Scientist: The target is a bacterial type II toxin-antitoxin system RelE/ParE family toxin: MSLRIEWTPAAERDIRSLDRVTRERIRQAVSRFAASGYGDVTRLQGYAREWRLRVGQWRVRFTLLADAQTLVVLRILPRGQAYRT

The starting minibinder is: MRQARELFAAVEADEGMPRALKQFLLADLRAVLENPSAAKRALEVLRGVFAVLMDYQIEAVRSSPGGSPEEVRQLQQVREDVTDEYDRQASRLQ

Predicted starting complex, target first:
Amino acid sequence: MSLRIEWTPAAERDIRSLDRVTRERIRQAVSRFAASGYGDVTRLQGYAREWRLRVGQWRVRFTLLADAQTLVVLRILPRGQAYRT
Amino acid sequence: MRQARELFAAVEADEGMPRALKQFLLADLRAVLENPSAAKRALEVLRGVFAVLMDYQIEAVRSSPGGSPEEVRQLQQVREDVTDEYDRQASRLQ
């Protein structure tokens, strides 16, 4: 069973700012993770219900809705930008 | 440590759980089991894992044809009681 995927407006803006090849790579990585669990995922905060999925130099931040079946993509940030903020 | 092993086994055994959900819950639990000396951090992670597991179970009951609102309320109460107990235990370690 796969998690449903939803994208925030901020995540949609983040992914639109990337070149076509990078956008496709990230969309495929998120889809594959939601379907199969494949991917390098780490919790960002202990109780904040937020994780990151590593896709090359990019970090896909996501949370889980209260239904525990919907993955919400929050942001797509490069490693350096997440660190600097 | 017993709580972390019990939750790990329960997550592993759940064949209906989406694989993505299973993977990040197991990653959290594995981290707790590999670093047993970080007691306060472990309680915080276990609290989060338990809350997600309870949310998953509550949704399964809500969406089941035989699920009752009373069973949902009882599961919600368990979620609150156990997460409160995790918080109490964590505060005693400070």

Colleague: All structures and outcomes here are computed predictions, plausible but not verified by measurement.

Scientist: Does Arg19→Ser + Ser91→Arg in the binder do anything to binding at all?

Colleague: Yes, it strengthens predicted binding, and this variant becomes the reference. In helix 2, Ser19 rests against target Ser36 as arginine did, while position 91 in helix 4 has no lasting contact. Binder Arg41, Glu44 and Val45 gain contacts with target Gln45, Gly46 and Arg43, respectively. These may help, but neither mutation can be credited alone.

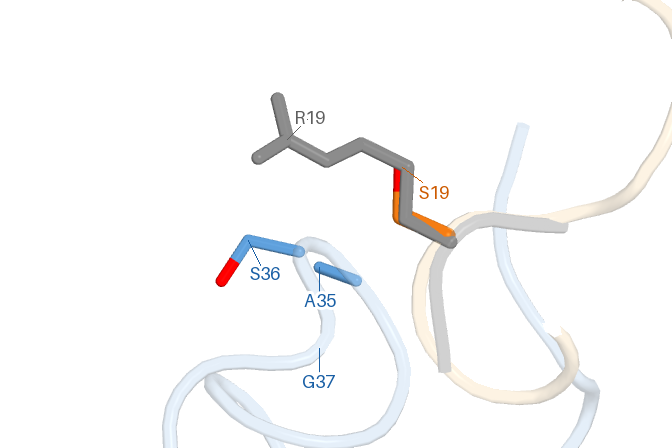
Arg19→Ser beside target Ala35, Ser36 and Gly37, with the old side chain gray, the new orange and the target's residues blue. These views use one predicted model apiece and draw its polar contacts as dashes; a bond that most other predictions lack is treated as absent in the text.

Scientist: Does Phe24→Leu + Ser63→Arg + Gln89→Glu bind less well than the reference?

Colleague: No, it is predicted to bind better, and all three carry forward. Leu24 in helix 2 keeps phenylalanine's hydrophobic partners, target Phe33, Val41, Trp51, Phe62 and Leu64. Arg63 brings a like charge near target Arg4, Glu89 makes no steady contact, and binder Glu44 and Val45 lose their packing. The smaller leucine may fit more easily, though its effect isn't isolated.

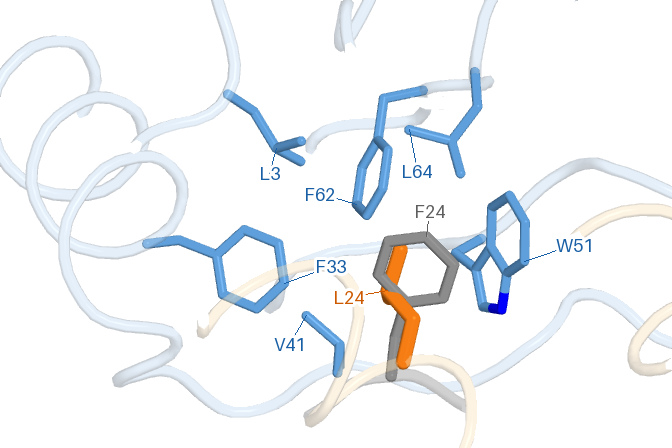
Phe24→Leu among target Phe33, Val41, Trp51, Phe62 and Leu64.

Scientist: Is the effect of Gln23→Val + Asp28→Lys on affinity positive, negative or null?

Colleague: Strongly negative in the prediction, with no reliable bound arrangement. In the reference's helix 2, Gln23 lies against target Gly37, while Asp28 forms a salt bridge with target Arg43 and a hydrogen bond to target Trp51. Lysine would probably turn that attraction to arginine into repulsion.

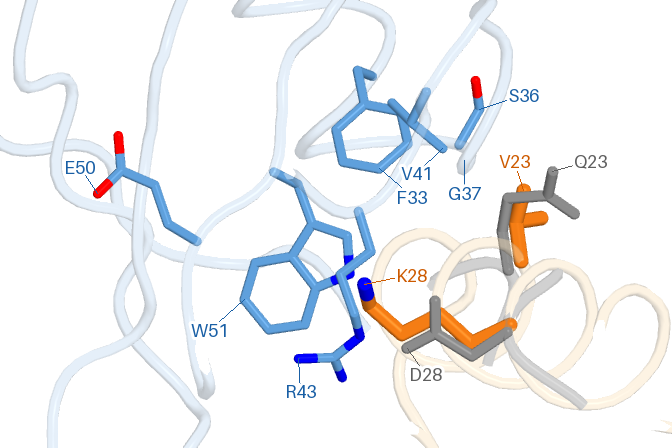
Gln23→Val + Asp28→Lys laid onto the reference pose, near target Gly37, Arg43 and Trp51.

Scientist: Does Met17→Phe + Leu24→Tyr + Asp28→Glu make the association less stable?

Colleague: Yes, it is modelled as far less stable, and the binder's placement becomes uncertain. Loop residue Met17 has no steady contact to lose. Tyrosine may crowd the hydrophobic patch with its ring and hydroxyl, and glutamate may be too long to reproduce aspartate's bonds.

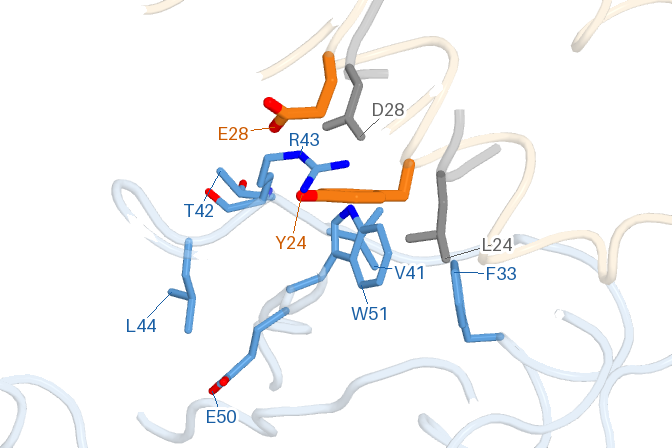
Leu24→Tyr + Asp28→Glu laid onto the reference pose, near target Phe33, Arg43 and Trp51.

Scientist: Is binding enhanced by Val45→Gln?

Colleague: No, predicted binding is diminished. Either residue at this helix 3 position only grazes target Arg43, so the contacts don't explain the loss.

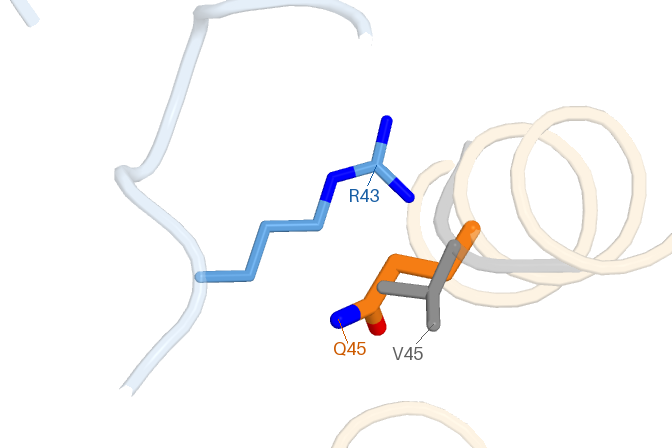
Val45→Gln beside target Arg43.

Scientist: Does Gln23→His + Asp28→Thr do anything to binding?

Colleague: Yes, it greatly weakens computed binding, leaving no trustworthy pose. Neutral threonine cannot keep the salt bridge to target Arg43, though histidine's ring could also fit poorly beside target Gly37.

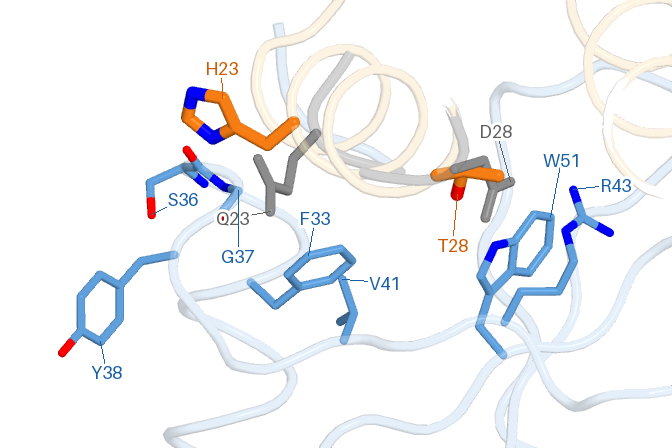
Gln23→His + Asp28→Thr laid onto the reference pose, near target Gly37, Arg43 and Trp51.

Scientist: Does the Leu24→Val variant bind less well than the reference?

Colleague: No, it is expected to bind better and becomes the reference. Valine keeps target Phe33, Trp51 and Phe62 but gives up Val41 and Leu64, while binder Gln23 gains target Phe33 and Val41. The shorter hydrophobic side chain may let its neighbor settle closer.

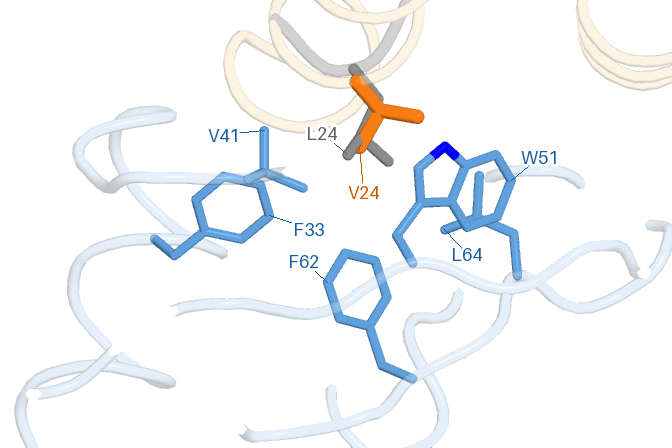
Leu24→Val among target Phe33, Val41, Trp51, Phe62 and Leu64.

Scientist: Is the effect of Gln23→Leu + Arg41→His + Asp55→Ala positive, negative or null?

Colleague: Very negative for predicted affinity, and no dependable pose emerges. Leucine removes Gln23's polar amide. In helix 3, histidine may not reach target Gln45 as arginine does. Asp55 touches target Ala66 and forms a salt bridge with target Arg49, which alanine cannot keep. Any of these could matter.

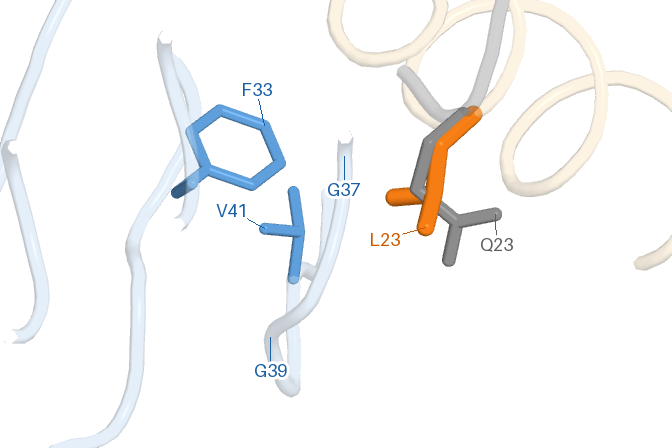
Gln23→Leu near target Phe33, Gly37 and Val41.

Scientist: Does Ala20→Glu + Asp55→Asn make the association less stable?

Colleague: Yes, much less stable as modelled, and the binder docks differently. Ala20 in helix 2 nestles against target Leu3, Phe33 and Ala34, whereas Glu20 hydrogen-bonds to the backbone of target Ala48 and Arg49. Asn55 trades the salt bridge for a hydrogen bond to target Glu6. Alanine's nonpolar site probably accommodates a charge poorly.

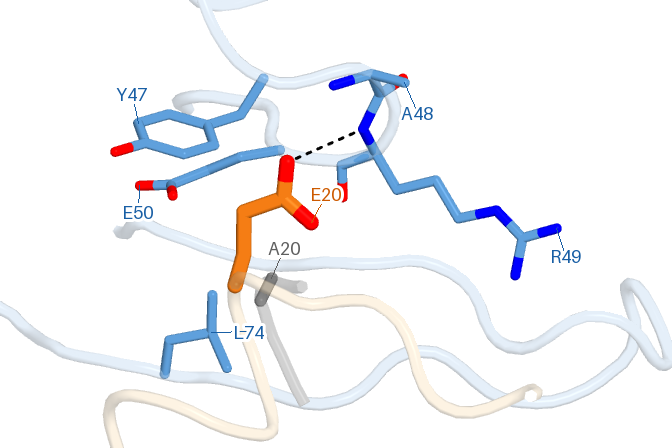
Ala20→Glu near target Ala48 and Arg49, with the old binder laid onto the new pose.

Scientist: Is binding enhanced by Ser19→Arg + Asp55→Glu + Glu59→Asp?

Colleague: No, computed binding is diminished. Arg19 still meets target Ser36, and Glu55 keeps the salt bridge. In helix 3, Glu59 lies against target Asp67, but the shorter aspartate only brushes it and target Gln69. Lost reach may contribute, as may undoing the earlier mutation at 19.

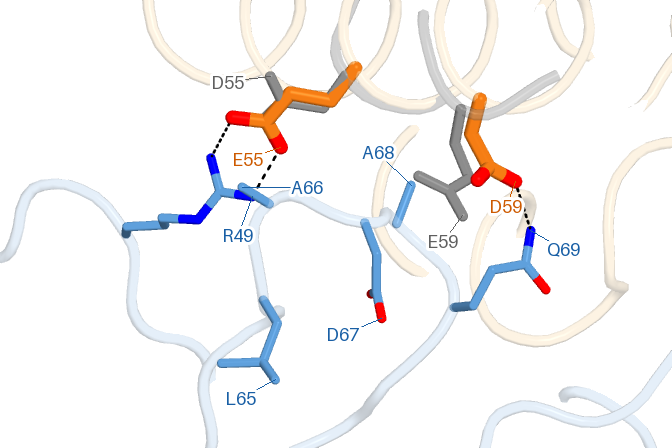
Asp55→Glu + Glu59→Asp near target Arg49, Ala66, Asp67 and Gln69.

Scientist: Does Pro18→Ile + Ala27→Val + Ala51→Thr affect binding at all?

Colleague: Yes, it weakens predicted binding. In the loop, Ile18 adds target Ser2 to proline's partners, Met1 and Leu3. Val27 presses against target Val41, Thr42 and Arg43, where alanine only skims Val41, and position 51 still grazes target Arg49. Despite further gains elsewhere, binder Gln23 loses target Gly37 and Val41, so the added bulk may shift helix 2.

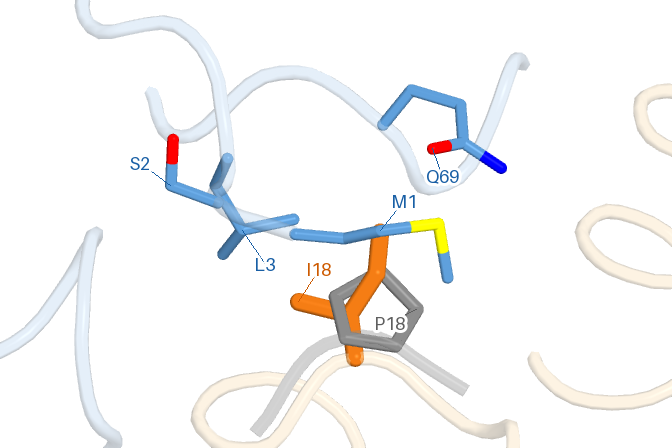
Pro18→Ile beside target Met1, Ser2 and Leu3.

Scientist: Is the effect of Glu59→Lys on affinity positive, negative or null?

Colleague: Strongly negative, by prediction. Lysine leaves target Asp67 and hydrogen-bonds to target Gln69. Charge alone would favor lysine near an aspartate, so the contacts offer no clear explanation.

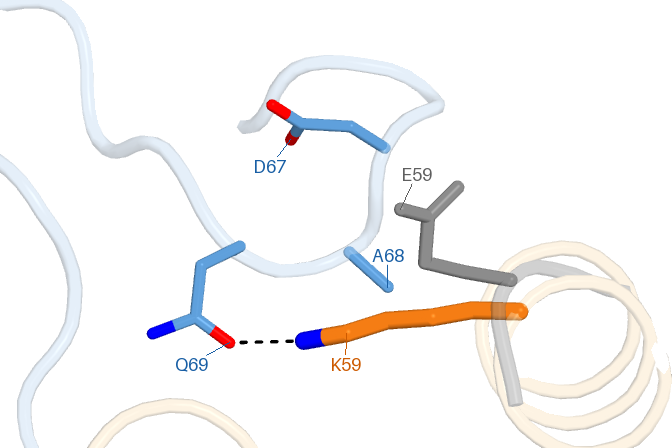
Glu59→Lys near target Asp67, Ala68 and Gln69.

Scientist: Does Ala20→Ile make the association less stable?

Colleague: Yes, the computed association is far less stable. Isoleucine keeps alanine's partners and adds target Leu64, and binder Leu21 and Val52 gain contacts. However, binder Pro18, Ser19 and Gln23 lose target Leu3, Ser36 and Val41, respectively. Even a hydrophobic side chain apparently wedges its neighbors away if it is too large.

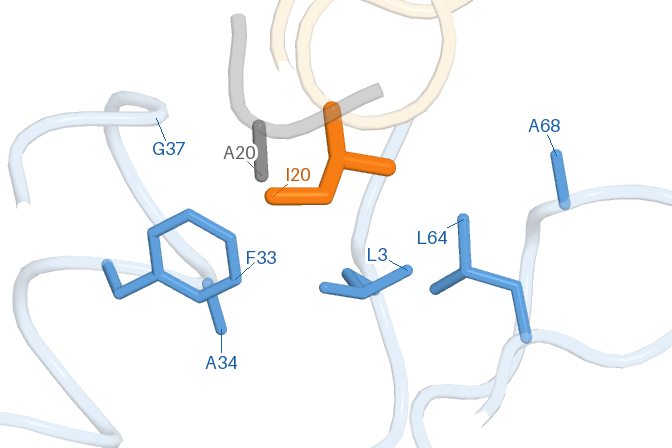
Ala20→Ile among target Leu3, Phe33, Ala34 and Leu64.

Scientist: Is binding enhanced by Asp28→His + Val52→Tyr?

Colleague: No, predicted binding falls sharply, and the binder cannot be placed with confidence. Histidine removes the negative charge facing target Arg43. Val52 in helix 3 lightly touches target Arg49, Trp51, Leu64 and Ala68, where tyrosine might not fit.

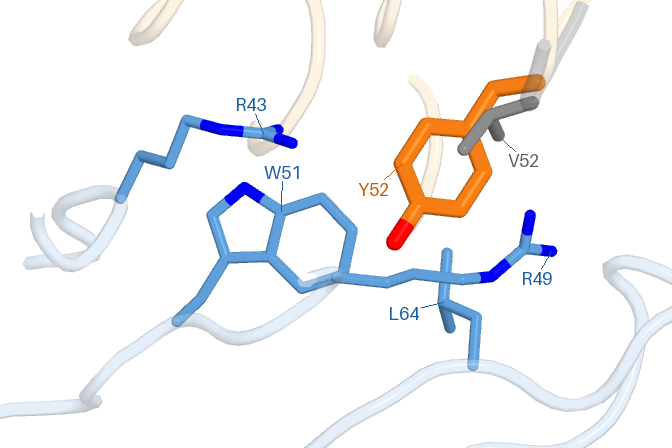
Val52→Tyr laid onto the reference pose, near target Arg49, Trp51 and Leu64.

Scientist: Does Met1→Gln + Glu59→Ala + Gln77→Glu do anything to binding?

Colleague: Yes, it weakens modelled binding. Binder positions 1 and 77 have no lasting contact before or after, while Ala59 only skims target Asp67 and Ala68. Losing glutamate's packing is a plausible cause, though not an isolated one.

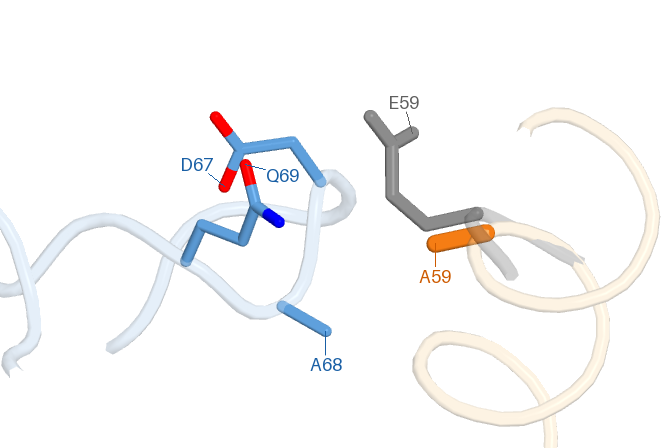
Glu59→Ala near target Asp67, Ala68 and Gln69.

Scientist: Does Ala51→Leu + Asp87→Val bind less well than the reference?

Colleague: Yes, it is predicted to bind far less well. Position 51 in helix 3 grazes target Arg49 either way, and position 87 loses a faint contact with target Tyr47. Such small changes don't account for the drop.

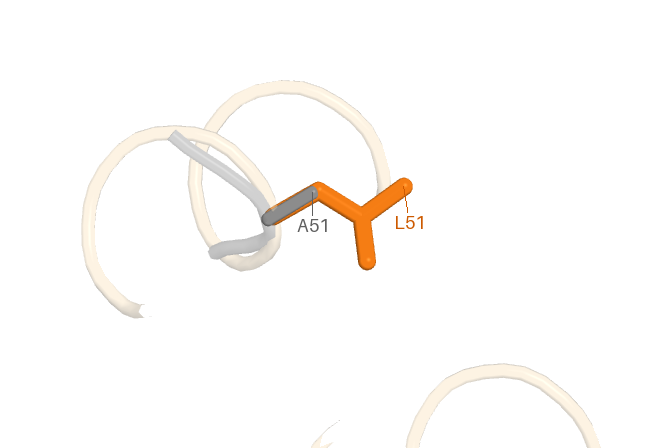
Ala51→Leu, with no target residue close enough to be drawn.

Scientist: Which design is best overall?

Colleague: The one carrying Arg19→Ser + Phe24→Val + Ser63→Arg + Gln89→Glu + Ser91→Arg. It is predicted to bind far better than the start, with a confidently modelled interface: MRQARELFAAVEADEGMPSALKQVLLADLRAVLENPSAAKRALEVLRGVFAVLMDYQIEAVRRSPGGSPEEVRQLQQVREDVTDEYDREARRLQ

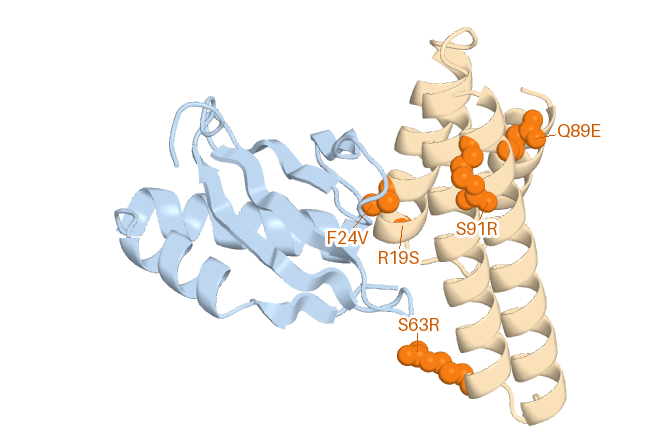
The final complex, with the target pale blue, the binder pale orange and side chains that differ from the start as orange spheres.

Scientist: What does this target want from a binder?

Colleague: The predictions favor compact nonpolar side chains on helix 2: alanine at 20 against target Leu3, Phe33 and Ala34, and valine at 24 against target Phe33, Trp51 and Phe62. Single mutations support both, along with glutamate over lysine at 59 and valine over glutamine at 45.

They also favor keeping binder Gln23 against target Phe33, Gly37 and Val41, and binder Asp28 and Asp55 paired with target Arg43 and Arg49, though that evidence comes from combined mutations. Avoid bulk at 20 and 24, and avoid removing the acids at 28, 55 and 59. Here, extra contacts from a larger side chain do not reliably improve predicted binding.